# Side-chain swaps in a minibinder against a Tat pathway signal sequence domain protein

A tyrosine, flanked by hydrophobic and charged side chains, stood on the strands of the target site. The target was a Tat pathway signal sequence domain protein from Hyphomicrobiales, and the binder a 63-residue miniprotein. All structures here were modelled, and every verdict on binding is a prediction from those models, not a measurement.

Target sequence: MLAGFALVAPTGALAKGDLGLELNKLETAGAACQAYFLINEKAGKPLQSLKADLIIFGKDGGIAKRLIAELGPVRMNKTSVKIFAIDVACADIAGVLLNDVASCAPDAAPEACLDRLSLSSRLDIRFYK

Starting binder: GEEIEFSEEQLAIAFMIFYNLARGKAVSFDVDEFGGLDIDEIPQLLDVAKARYEAWERRRRAA

Here is the predicted structure of the unmutated complex.
């Protein structure tokens, strides 16, 4: 007699949305814009490095800036704040696209790290992938 | 009335954020490094620290 059972996938191994990335605040600093991101790691899976390829859209819908942002280290089961400058005035930023994960360490494929990321924004500015 | 005061350690950490941002450096910190501060209190802490950094920088240059 064969007992046929559905596969039970391990929880957390490929869980989507277990790494929250929130655009929280933009603060003018001279001609640049200090961007505040919150990173919430929920799976107990740290990252030494997480490099995000960001495209900054201007009010006219064109690309105003493209940059690689280091969001790591990401400590397991913690919320952290990353603050860095974007060389675009805050008032000119209309949207932020996470275009790709440029690198994700240790040993994680960039596509897998992209799948972990759940993006949100507390601002009128959209933050999406 | 009574005012909520941030600890000297909280203020020192937050002060260094603005010190480093003023020098063009990216800054990272974990929320729990502030000893259980609510996420809603972080903007207030940062506002206080920014004002203190600016006052300190002005005084340092004057001395």
């Amino acid at each position: 007699m064969l007992a046929g059972f559905a596969l039970v996938a391990p929880t957390g191994a490929l869980a989507k949305g277990d790494l929250g990335l929130e655009l929280n605040k933009l603060e003018t600093a001279g001609a640049a814009c200090q961007a505040y991101f919150l990173i919430n790691e929920k799976a107990g899976k740290p990252l030494q490095s997480l490099k995000a390829d960001l495209i900054i859209f201007g009010k006219d819908g064109g690309i105003a800036k493209r940059l690689i942002a280091e969001l790591g280290p990401v400590r397991m089961n913690k919320t952290s704040v990353k603050i860095f400058a974007i060389d675009v005035a805050c008032a000119d930023i209309a949207g932020v696209l996470l275009n790709d994960v440029a690198s994700c360490a240790p040993d994680a494929a960039p596509e897998a790290c992209l799948d972990r990321l759940s993006l949100s924004s507390r601002l009128d500015i959209r933050f999406y992938k | 009335g009574e005012e909520i005061e941030f600890s000297e350690e909280q203020l020192a950490i937050a002060f260094m954020i603005f010190y480093n941002l003023a020098r063009g450096k990216a800054v990272s910190f974990d929320v729990d490094e502030f000893g259980g501060l609510d996420i809603d209190e972080i903007p207030q802490l940062l506002d206080v620290a920014k004002a203190r950094y600016e006052a300190w920088e002005r005084r340092r240059r004057a001395a």

Binder residues Val27, Phe29 and Val31 formed backbone hydrogen bonds with target Ile83, Val81 and Thr79, respectively, while two binder helices lay against the site. Each mutant was built from, and compared with, the current lead, the best design up to that point. Residues below belong to the binder unless marked as the target's.

## Leu21 to Ile, Val27 to Phe, Ser28 to Glu

These swaps were predicted to be very damaging. Leu21 in the first helix had touched target Ile83, and on the strand, Ser28 had hydrogen-bonded to target Lys82 beside Val27's backbone pairing. The mutant could not be placed reliably, leaving the cause unresolved.

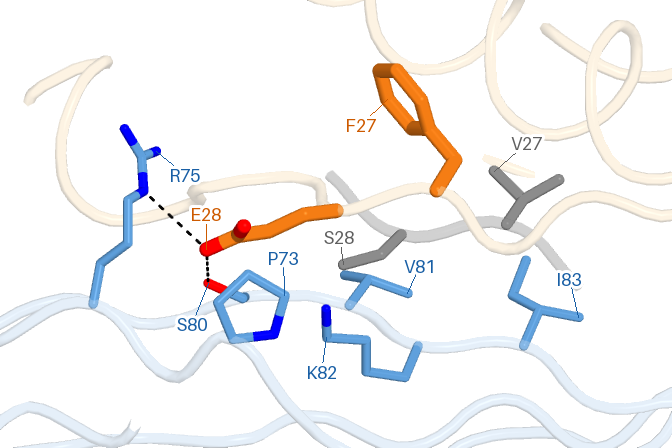
Ser28 to Glu and Val27 to Phe with target Lys82 and Ile83, showing old side chains in gray, new ones in orange and target residues in blue. Throughout, dashed lines are the polar contacts of just the one model drawn; the description keeps to bonds found in a majority of the models.

## Leu21 to Arg, Lys50 to Arg

Introducing both arginines was predicted to be severely harmful. Leu21 had rested on target Ile83, and Lys50 in the second helix had formed a salt bridge with target Glu27. No dependable pose emerged, though a charge beside isoleucine may have been costly.

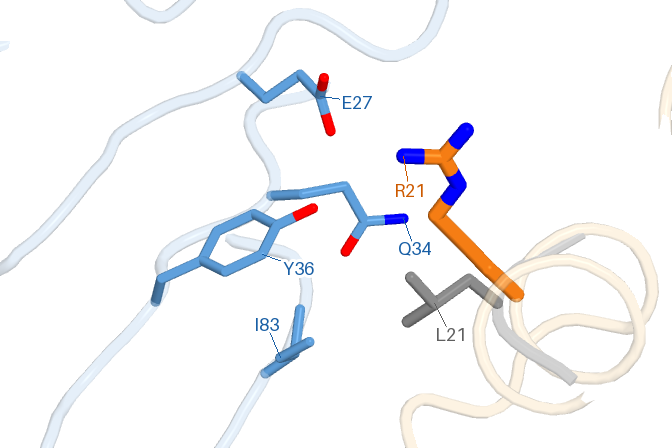
Leu21 to Arg, overlaid on the earlier pose, with target Tyr36 and Ile83.

## Phe29 to Val, Glu33 to Pro, Lys50 to Glu

This mutant was predicted to be highly damaging. It shrank the side chain covering target Val81, removed the loop acid paired with target Arg75, and reversed the charge facing target Glu27. Its placement was uncertain, and any of these could have mattered.

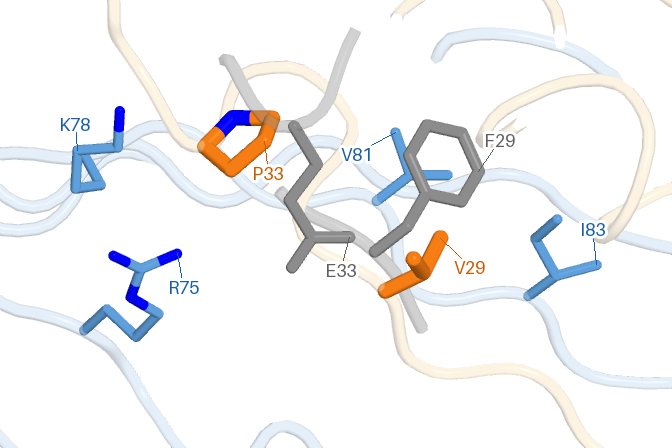
Phe29 to Val and Glu33 to Pro with target Arg75 and Val81.

## Phe18 to Leu, Asp30 to Trp, Glu33 to Tyr

Together, these were predicted to be very harmful. Phe18 in the first helix had only grazed the target, whereas both acids had paired with target Arg75. Losing those charges may have hurt, but no trustworthy pose was available.

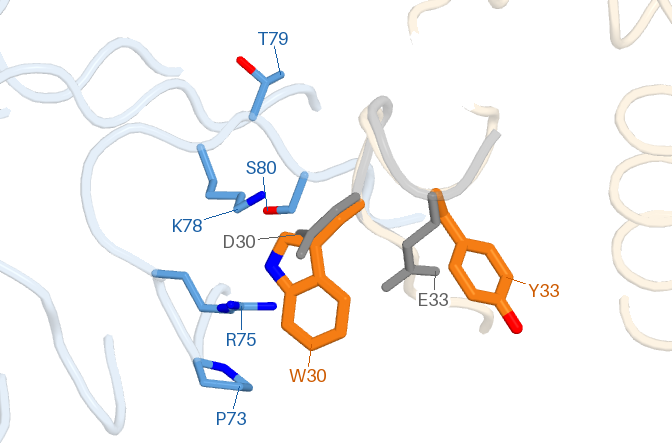
Asp30 to Trp and Glu33 to Tyr with target Arg75 and Lys78.

## Phe18 to Arg

Arginine at 18 was predicted to be strongly advantageous, and this mutant became the current lead. Where phenylalanine had skimmed target Glu27 and Tyr36, arginine formed a salt bridge with that glutamate. A long, positive side chain apparently suited the acidic spot. Elsewhere, Asp40 gained a salt bridge with target Arg122.

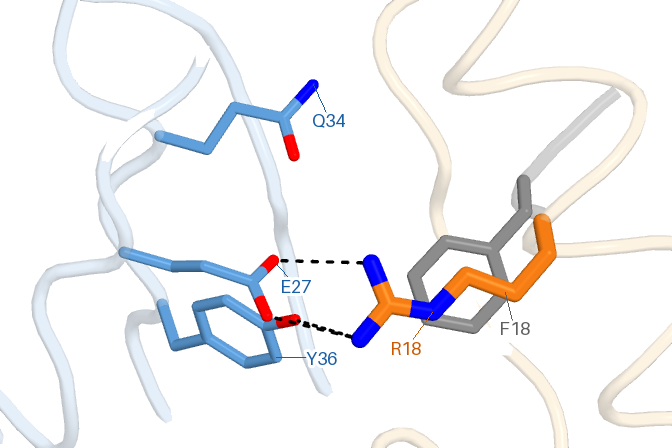
Phe18 to Arg with target Glu27, Gln34 and Tyr36.

## Asp47 to Glu

Lengthening this second-helix acid was predicted to be harmless, with no gain, so Asp47 stayed. Either acid paired with target Lys25 while lying near the like-charged target Glu27, probably preserving the balance of attraction and repulsion.

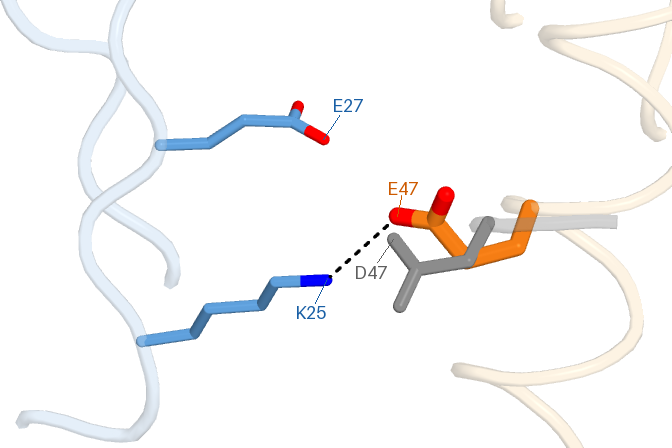
Asp47 to Glu with target Lys25 and Glu27.

## Arg23 to Asn, Ala26 to Ser, Val27 to Tyr

The combination was predicted to be very damaging. Position 23 in the first helix had no stable partner either way, loop position 26 still touched target Phe84, and Tyr27 kept the backbone pairing. Asp30 even gained a hydrogen bond to target Ser80, so the contacts did not explain the loss.

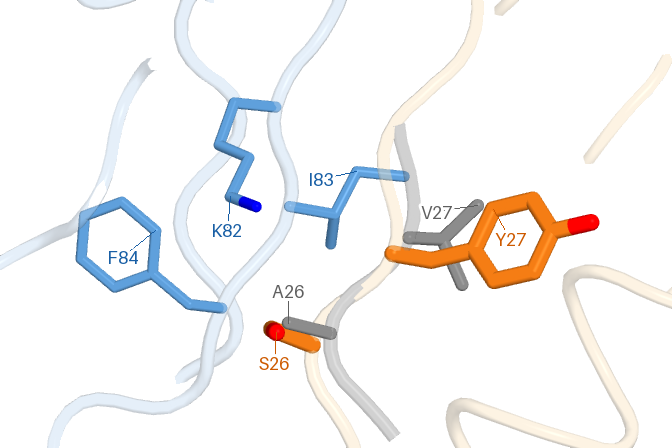
Val27 to Tyr and Ala26 to Ser with target Lys82, Ile83 and Phe84.

## Ala26 to Ser, Val27 to Tyr

With Arg23 retained, this pair was still predicted to be highly harmful. The contacts matched the previous mutant's, and the loss evidently did not require Asn23.

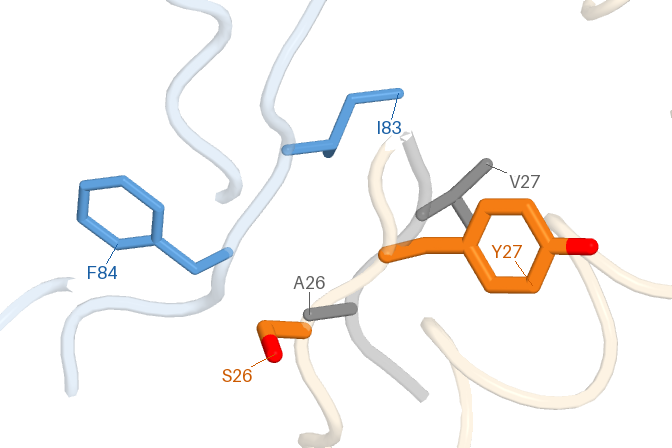
Val27 to Tyr and Ala26 to Ser with target Ile83 and Phe84.

## Arg18 to Ile, Leu21 to Asp

These first-helix swaps were predicted to be severely damaging. They removed the charge paired with target Glu27 and put an acid where leucine had touched target Gln34 and Ile83. No reliable pose resulted.

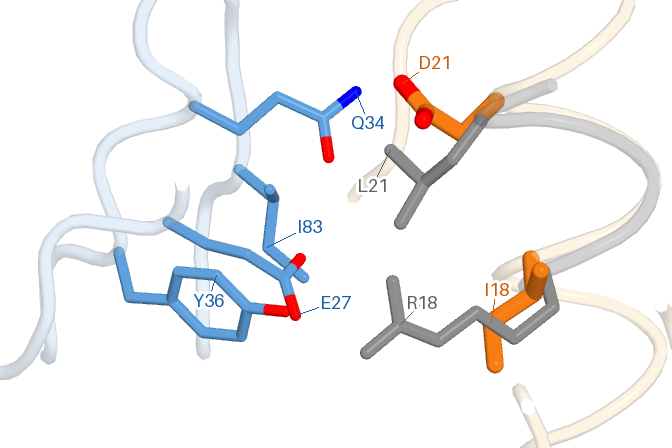
Leu21 to Asp and Arg18 to Ile, overlaid on the earlier pose, with target Glu27 and Ile83.

## Ala26 to Arg, Phe29 to Asn, Asp30 to Lys

Making all three swaps was predicted to be highly harmful. Ala26 and Phe29 had rested on hydrophobic target Phe84 and Val81, and both gave way to polar side chains, while Lys30 reversed the charge paired with target Arg75. Any of these could have hurt, and the mutant's position on the target was too uncertain to show which.

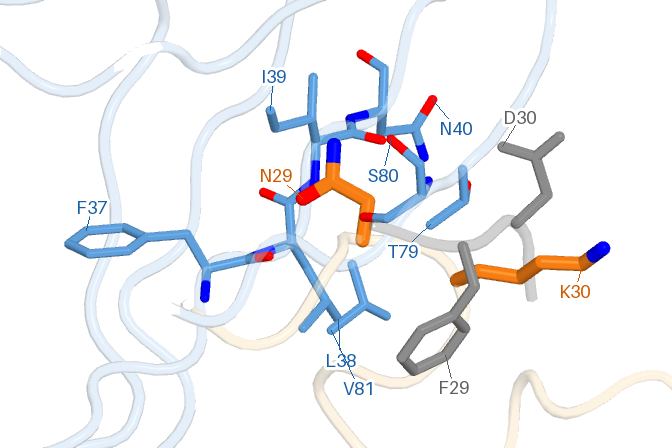
Phe29 to Asn and Asp30 to Lys, overlaid on the earlier pose, with target Leu38, Thr79, Ser80 and Val81.

## Arg18 to Ile, Pro43 to Leu

Predicted to be very helpful, this mutant became the current lead. Pro43 in the second helix had scarcely reached target Lys25, whereas leucine settled against target Tyr36. That hydrophobic contact may have outweighed losing both Arg18's salt bridge and Ser28's hydrogen bond. Since Ile18 was acceptable here, Asp21 was the likelier culprit when those two were combined earlier.

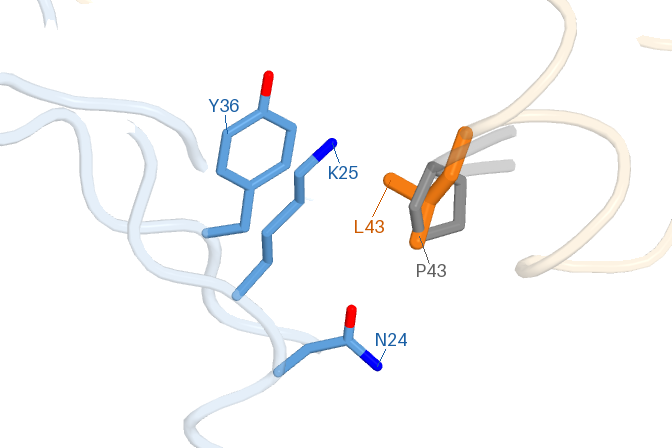
Pro43 to Leu with target Asn24, Lys25 and Tyr36.

## Ile18 to Arg, Ala26 to Ser, Leu43 to His

This trio was predicted to be advantageous and was carried forward as the current lead. Histidine, both aromatic and polar, lay against target Lys25 and Tyr36 and hydrogen-bonded to target Asn24. Arg18 regained its bridge to target Glu27 as Lys50 lost its own, Ser26 stayed on target Phe84, and Asp30 leaned on target Arg75. No single swap could be credited, but Ser26's acceptance cast suspicion on Tyr27 earlier.

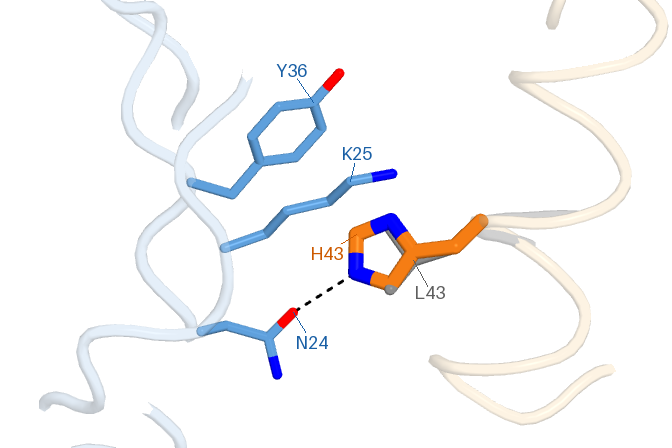
Leu43 to His with target Asn24, Lys25 and Tyr36.

## Val27 to Ile

Isoleucine was predicted to be tolerated, without displacing the current lead. It kept the backbone bond and added side-chain contact with target Ile83, while Ser28 recovered its hydrogen bond. The extra contacts brought no evident benefit.

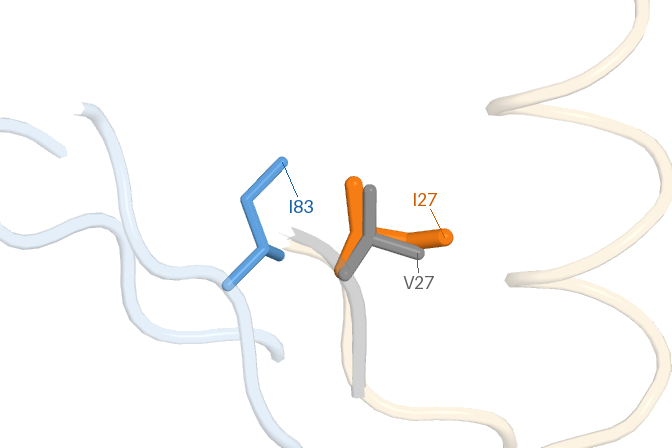
Val27 to Ile with target Ile83.

## Phe29 to Leu, Ile39 to Thr, Asp40 to Thr

These swaps were predicted to be very harmful. Leu29 still met target Val81 and, in the second helix, Thr39 still met target Leu38, but Thr40 lost the bridge to target Arg122. That loss, thinner hydrophobic cover, or both may have been responsible.

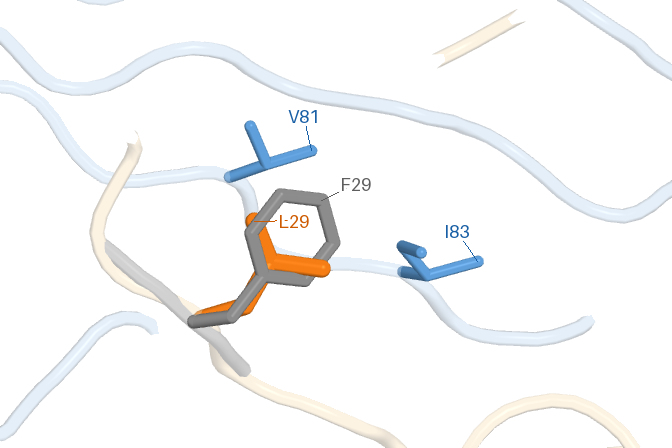
Phe29 to Leu with target Val81 and Ile83.

## Asp30 to Asn

Neutralizing this strand residue was predicted to be harmless, and the current lead stood. Asparagine gave up the salt bridge with target Arg75 and only brushed the surface, suggesting that this bridge alone was dispensable.

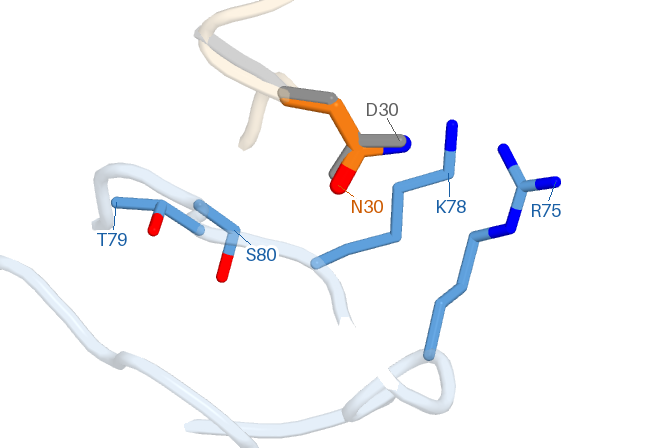
Asp30 to Asn with target Arg75, Lys78 and Ser80.

## Ile39 to Asp

Aspartate at 39 was predicted to be damaging. It gained a salt bridge with target Arg122 and a hydrogen bond to target Asn24. However, it also put a charge against hydrophobic target Leu38 and near acidic target Glu22, which probably cost more.

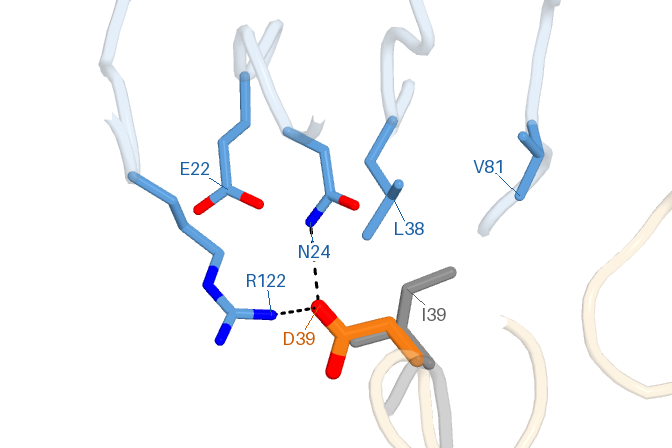
Ile39 to Asp with target Glu22, Asn24, Leu38 and Arg122.

## Val31 to Ile, Lys50 to Leu

The pair was predicted to be tolerated but was not kept. In the loop, Ile31 held onto target Thr79 and also reached target Val81. Lys50 had become peripheral, so Leu50's lack of a partner probably mattered little.

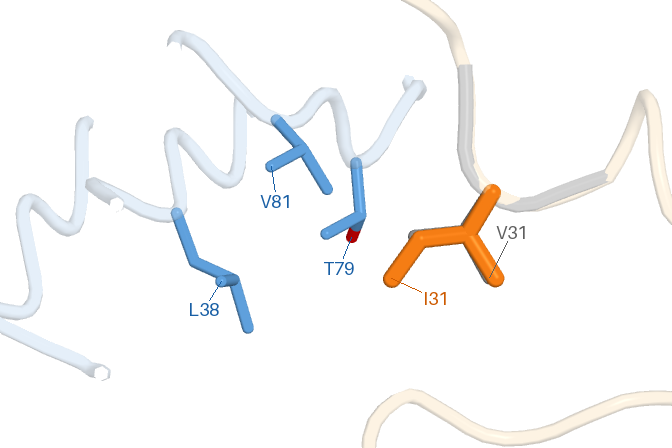
Val31 to Ile with target Leu38, Thr79 and Val81.

## Leu21 to Glu

Glutamate at 21 was predicted to be harmful. It still touched target Ile83 and hydrogen-bonded to target Tyr36, and Arg18, Val27 and Ser28 gained contacts. Repulsion from nearby target Glu27, plus the cost of shielding a charge from water, likely outweighed them.

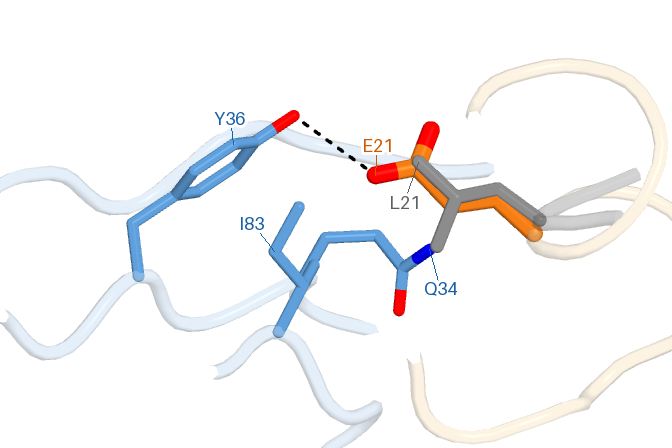
Leu21 to Glu with target Gln34, Tyr36 and Ile83.

## The final design and what the target wants

The best design carried Phe18 to Arg, Ala26 to Ser and Pro43 to His. Its interface was confidently modelled, and it was predicted to bind far better than the start.

Final binder: GEEIEFSEEQLAIAFMIRYNLARGKSVSFDVDEFGGLDIDEIHQLLDVAKARYEAWERRRRAA

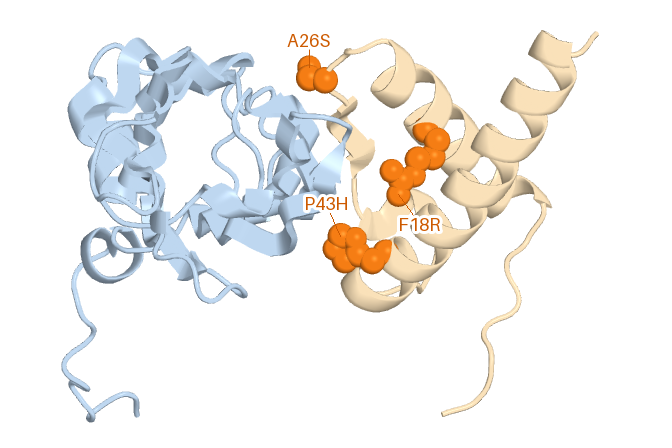
The final complex, with the target pale blue, the binder pale orange and changed side chains as orange spheres.

The predictions favored backbone pairing through positions 27, 29 and 31, with valine or isoleucine at either end and phenylalanine retained between them. They favored hydrophobic Leu21 and Ile39 against target Ile83 and Leu38, and histidine or leucine at 43 reaching target Tyr36. Arg18 suited target Glu27 without being indispensable, and Asp40 complemented target Arg122. The predictions argued against acids at 21 or 39, even when these added polar bonds, and, less certainly, against aromatic rings at 27.